The target is a bacterial DUF3168 domain-containing protein.

Target sequence: MIDILNVIYTTLSKNDIIHTTCEERIKYYDFPGTGDSTKTFLLIIPLDVPIPTNFSSNESRMEDFLVQIDVQSNDRLIVKKIQDEVRKEMKQIGFGQLAGGLDEYFPETGRFVDARKYNGLPYKLYQ

Starting minibinder: SLPAFLRILEEMADAGEPAPTLETFLARFINRPPGNPLTEEERREAIEAVREVLRRQIAREKAAQ

Here is the predicted structure of the unmutated complex.
Amino acid sequence: MIDILNVIYTTLSKNDIIHTTCEERIKYYDFPGTGDSTKTFLLIIPLDVPIPTNFSSNESRMEDFLVQIDVQSNDRLIVKKIQDEVRKEMKQIGFGQLAGGLDEYFPETGRFVDARKYNGLPYKLYQ
Amino acid sequence: SLPAFLRILEEMADAGEPAPTLETFLARFINRPPGNPLTEEERREAIEAVREVLRRQIAREKAAQ
């Protein structure tokens, strides 16, 4: 069993810009209440339970993995830079960005929220 | 669905969920797998609903000071 979330986490954590900016604030699912949410953080959020996508083929055990990468910050340019680095890293591990997403500013809190969706097949991570 | 999203959003707001959690919930709703994607109107309604909750929380905090 491949731990896809850990592969994504490790890949993003090794990127110098992401690591310098987010530090330890790269989390799964939700940002913890004990963390400093006033700083830039990044969330790795699976959007579906992995399911077979090729049940009509010899590779019926292949699974599409759908994940959201959510970046929040008080700084618009930092959010854009981080998500650009994320897109490059995700592509290298076989995840492509899907259309849609959330890219909004919330004046009520002064936070920029950029949440993008990615899709990939985990076995491609061993190419 | 949008009605279900709005109902849960109000429950989270009533429970005192912090702003980042509400914004993340919105992002998950917006980014749900396709099958029946949101219209532009539904998308705007979801975003505005979160903004309204945030405004109410901030106003409540100011009134308590």

All structures and outcomes here are computational predictions, not laboratory measurements.

Q: What happens when the binder's Leu54, in helix 3, becomes Asn?

A: The predicted effect is strongly negative. Leu54 rests against the target's Phe106, Glu108 and Thr109, and with Asn the binder has no reliable placement. A polar amide is probably a poor cover for the aromatic ring.

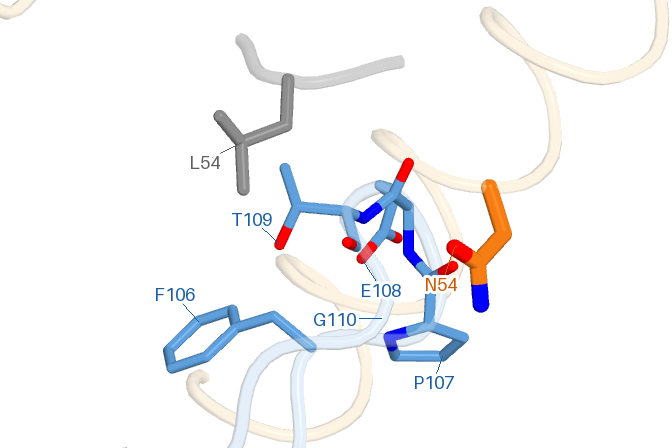
Leu54 to Asn, overlaid on the earlier pose, with the old side chain gray, the new one orange and target residues, including Phe106, Glu108 and Thr109, blue. Throughout, dashed lines are the polar contacts of just the one model drawn; only those that persist from model to model count as bonds in the text.

Q: How about mutating the binder's Leu26 to Ile, Arg28 to Ala and Arg51 to Glu?

A: The modelled interface deteriorates sharply, leaving the binding mode uncertain. Originally, Leu26 touches target Leu102 and Phe106, Arg28 touches target Ile45, and Arg51 forms a salt bridge with target Glu104. Charge repulsion at Glu51 is plausible, but any of the three could contribute.

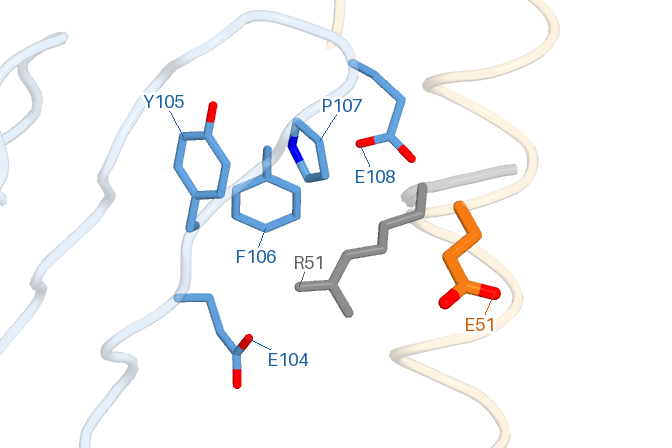
Arg51 to Glu, overlaid near target Glu104 and Glu108.

Q: What if the binder takes two aromatics, Asn31 to Tyr and Arg51 to Phe?

A: This is predicted to weaken binding greatly, and no dependable complex emerges. Asn31 hydrogen bonds to the target's Gln68 and the backbone of its Gly101 and Ala115. A bulky Tyr probably cannot reproduce that network, while Phe cannot form Arg51's salt bridge.

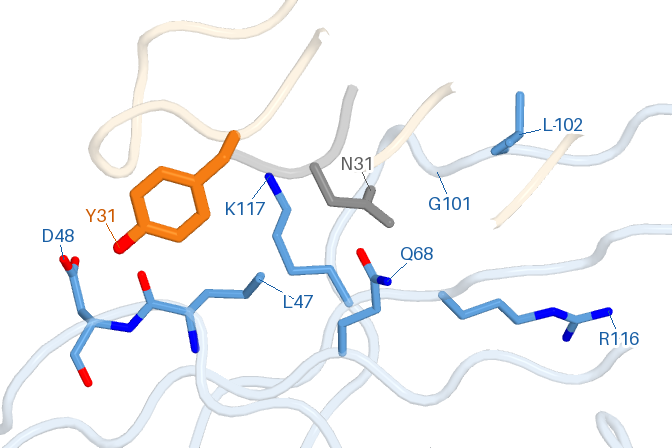
Asn31 to Tyr, overlaid near target Gln68, Gly101 and Lys117.

Q: How does Val50 to Asp, in the binder's helix 3, fare?

A: The predicted effect is very negative. Val50 only grazes target Phe106, yet the mutant cannot be placed with confidence. An acid may be costly beside that ring and the target's Glu108.

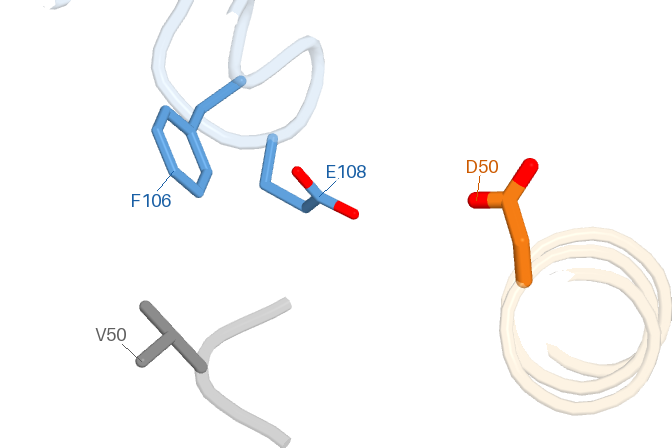
Val50 to Asp, overlaid near target Phe106 and Glu108.

Q: What about Pro33 to Lys with Ile47 to Met in the binder?

A: The modelled interface deteriorates badly, with no clear docking arrangement. In the incumbent, loop residue Pro33 meets target Asp48, and Ile47 lies against target Leu102 and Glu104. Both replacements are more flexible, which might loosen the fit.

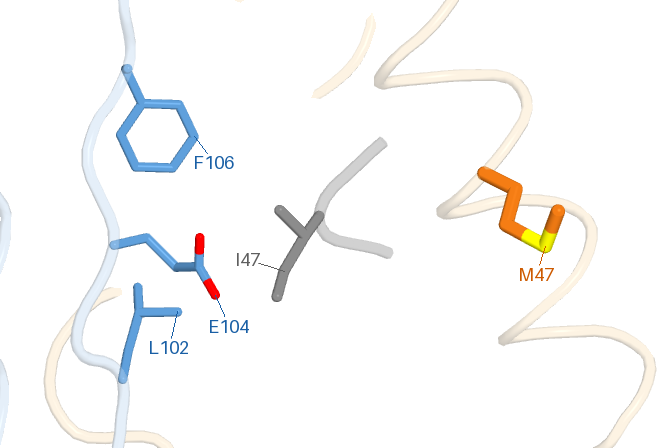
Ile47 to Met, overlaid near target Leu102 and Glu104.

Q: What does reversing a binder charge, Arg43 to Asp, do?

A: It is predicted to weaken binding severely, and the binder's position becomes uncertain. Arg43 donates a hydrogen bond from helix 3 to the backbone of target Gly101. Asp is shorter and lacks a donor, a likely reason for the loss.

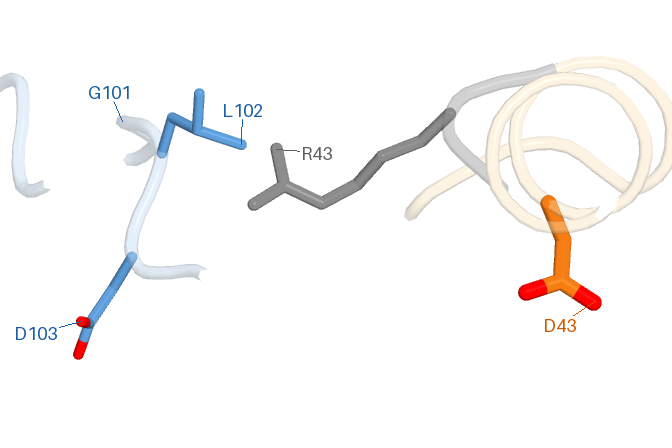
Arg43 to Asp, overlaid near target Gly101 and Asp103.

Q: And Thr24 to His, in the binder's helix 2?

A: The predicted effect is negative. Thr24 sits against target Leu43 and hydrogen bonds to target Asp70 and Gln72, whereas His merely brushes them. The ring seems too large for this polar site.

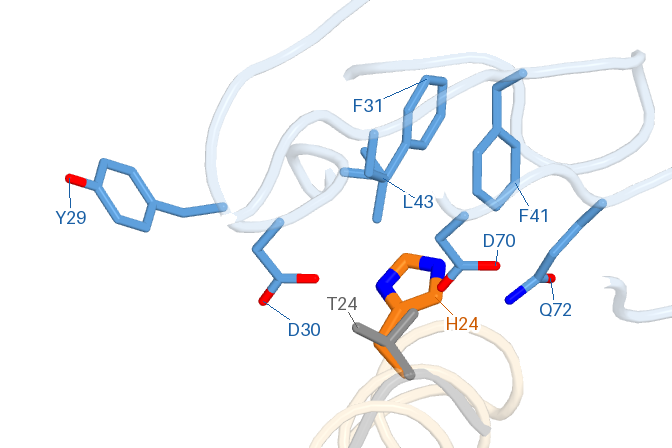
Thr24 to His, with target Leu43, Asp70 and Gln72.

Q: Suppose the binder combines Arg32 to Asp, Pro33 to Val and Arg51 to Phe?

A: The modelled interface deteriorates greatly, yielding no trustworthy arrangement. Arg32 hardly reaches target Lys117, so losing proline's rigidity or Arg51's polar bonds may matter more, though this design cannot separate them.

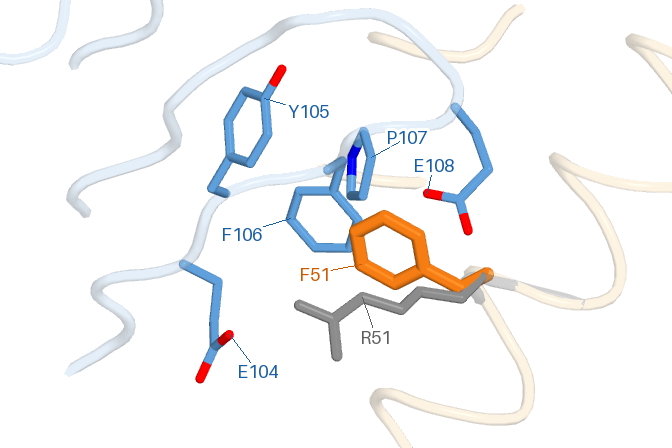
Arg51 to Phe, overlaid near target Glu104 and Phe106.

Q: What comes of Glu23 to Pro, Thr24 to Ser and Ile30 to Val in the binder's helix 2?

A: The predicted effect is about neutral, so the starting design remains the incumbent. Pro23 keeps contact with target Phe106 and Val113 but loses the hydrogen bond to target Thr109, and Val30 slips away from target Leu102. Ser24 retains the bonds to target Asp70 and Gln72, suggesting that a small hydroxyl suffices.

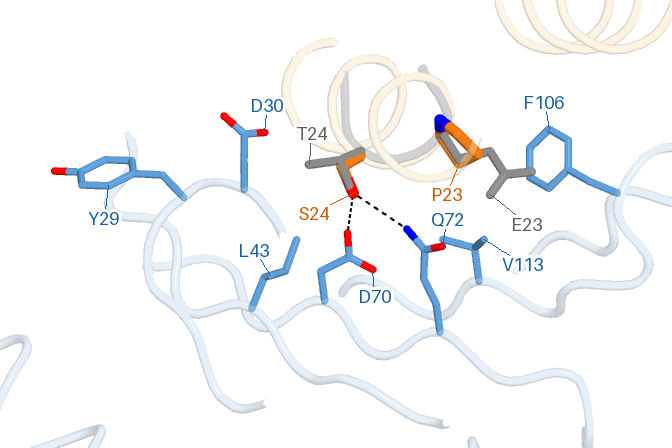
Thr24 to Ser and Glu23 to Pro, with target Asp70, Gln72 and Phe106.

Q: What about Ile58 to Leu, in the binder's helix 3?

A: The modelled interface is essentially unchanged, and the incumbent stays. Both of these similarly sized side chains lean on target Glu108.

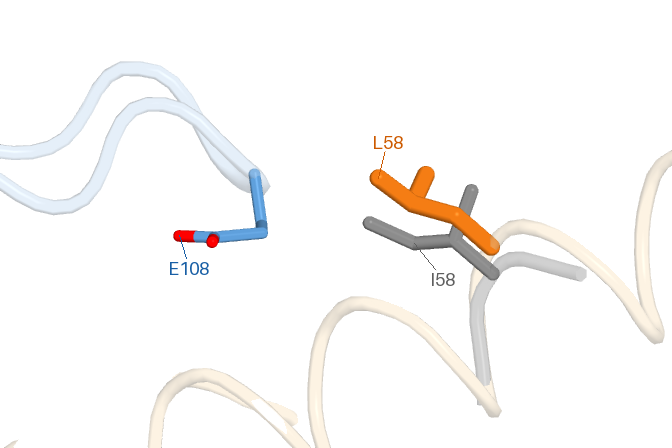
Ile58 to Leu, with target Glu108.

Q: How does the binder respond to Ala19 to Leu, Pro20 to His and Thr21 to Ser?

A: The modelled interface improves, making this design the incumbent. Leu19 makes fuller contact with target Thr109. His20 keeps proline's contact with target Phe41, adds the target's Phe31 and Ser37, and hydrogen bonds to that Phe31's backbone. Ser21 gains a bond to target Asp30. Together, these helix 2 additions apparently outweigh Thr24's lost bond to target Asp70.

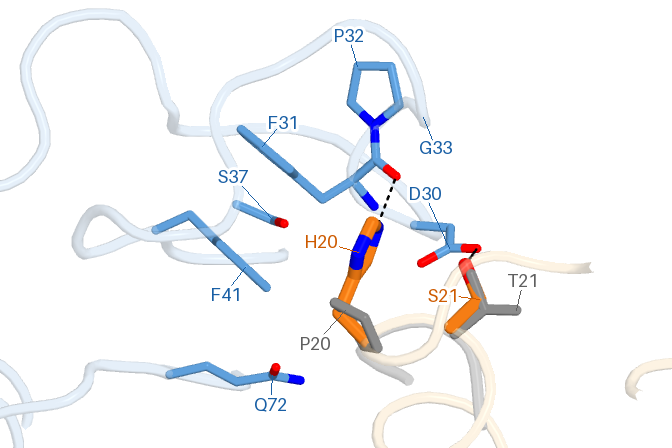
Pro20 to His and Thr21 to Ser, with target Asp30, Phe31 and Phe41.

Q: What happens with the binder's Arg51 to His?

A: The predicted effect is positive, and His51 is carried forward. It trades the salt bridge to target Glu104 and the bond to target Tyr105's backbone for hydrogen bonds to the target's Glu104 and Glu108. Binder Val50 also settles against target Phe106, so the compact ring may permit a closer fit.

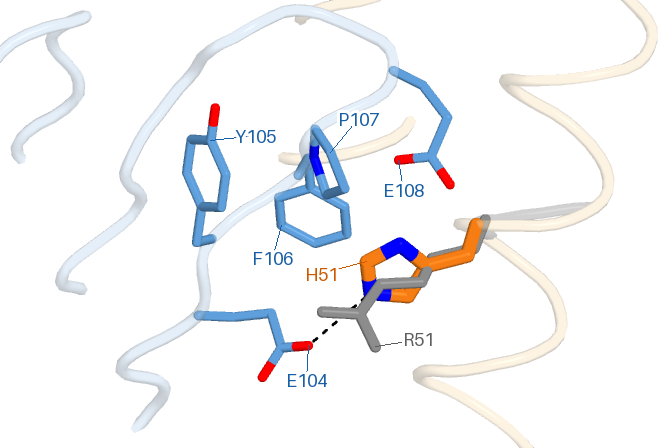
Arg51 to His, with target Glu104, Phe106 and Glu108.

Q: What if the binder gets His20 to Glu and Glu23 to Arg?

A: The pair is predicted to weaken binding. Glu20 bonds to target Ser37 but loses target Phe31. Arg23 gains a bond to target Gln72 but brings positive charge close to target Arg111. Either drawback could offset the new bonds.

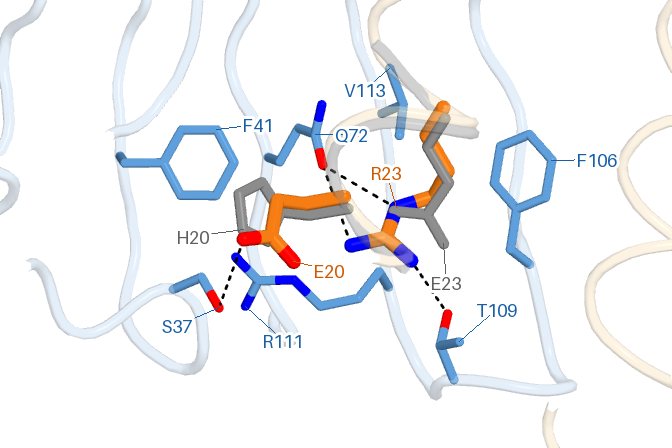
Glu23 to Arg and His20 to Glu, with target Ser37, Gln72 and Arg111.

Q: How do the binder mutations His20 to Pro, Pro33 to Ser and His51 to Arg play out?

A: The modelled interface deteriorates substantially. Pro20 gives up target Phe31, Ser33 loses target Asp48, and although Arg51 restores its salt bridge, Val50 no longer nestles against target Phe106. Two mutations undo parts of earlier gains, so Ser33's share is unclear.

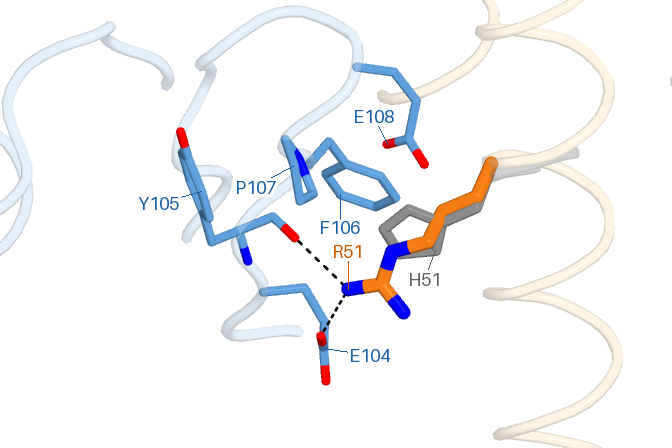
His51 to Arg, with target Glu104, Tyr105 and Phe106.

Q: What about Glu23 to Leu with Arg32 to Ala in the binder?

A: This design is predicted to strengthen binding and becomes the incumbent. Leu23 drops the hydrogen bond to target Thr109 but fits among the target's Gln72, Phe106, Arg111 and Val113, while His20's backbone gains a bond to that Gln72. Loop position 32 makes no lasting contact either way, so hydrophobic packing at 23 is a plausible explanation, though it is not tested alone.

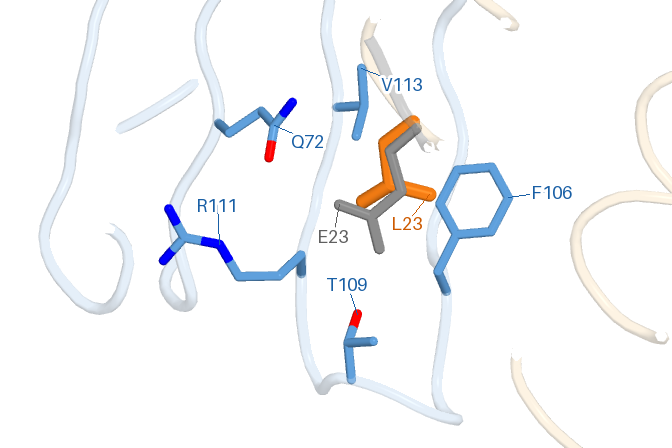
Glu23 to Leu, with target Phe106, Arg111 and Val113.

Q: What does Ala27 to Lys do in the binder's helix 2?

A: Its predicted effect is strongly negative, with no convincing placement. Ala27 lightly touches the target's Gln68, Asp70, Leu102 and Ala115, probably in a space too tight for a long, charged side chain.

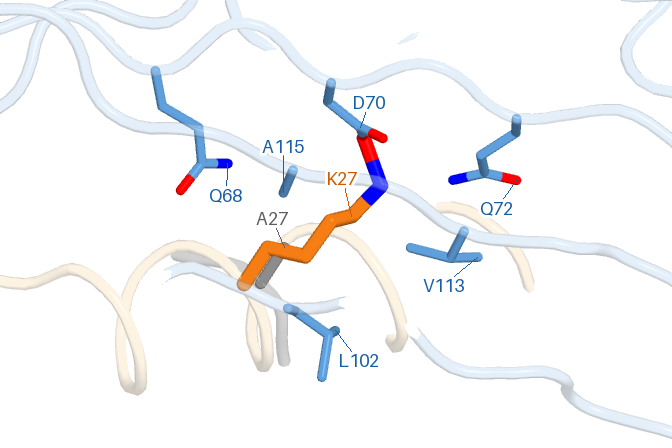
Ala27 to Lys, with target Gln68, Asp70 and Leu102.

Q: And the binder's Leu54 to Ile?

A: The modelled interface deteriorates. Ile keeps the target's Glu108 and Thr109 but loses its Phe106, presumably because branching nearer the backbone leaves the ring less well covered.

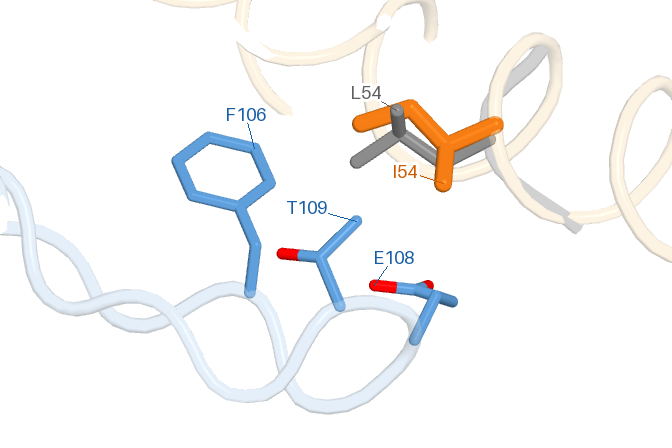
Leu54 to Ile, with target Phe106, Glu108 and Thr109.

The best design carries Ala19 to Leu, Pro20 to His, Thr21 to Ser, Glu23 to Leu, Arg32 to Ala and Arg51 to His. Its interface is confidently modelled and predicted to be far better than the starting one.

Final sequence: SLPAFLRILEEMADAGEPLHSLLTFLARFINAPPGNPLTEEERREAIEAVHEVLRRQIAREKAAQ

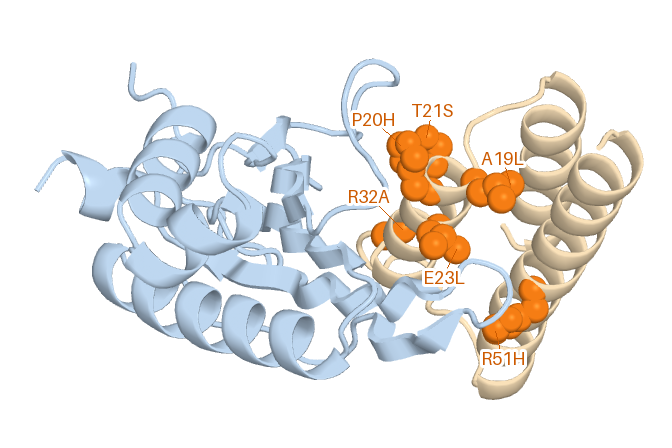
The final complex, with the target pale blue, the binder pale orange and mutated side chains as orange spheres.

The predictions favor hydrophobic cover for the target's Leu102, Phe106 and Val113, supplied by binder Leu23, Leu26, Ile30, Ile47, Val50 and Leu54. Shape counts: Leu outdoes Ile at 54, although either serves at 58.

Around that patch, they favor well-placed polar groups on the binder: His20 by target Phe31, Ser21 by target Asp30, a small hydroxyl at 24 by target Gln72, His51 by target Glu108, and Asn31 and Arg43 bonding to the target's backbone. Support for several of these comes only from combined mutations.

They disfavor bulk at binder positions 24 and 27, acids at 43 and 50, and a polar amide at 54. More tentatively, they also argue against replacing the binder's Pro33 or putting positive charge beside the target's Arg111.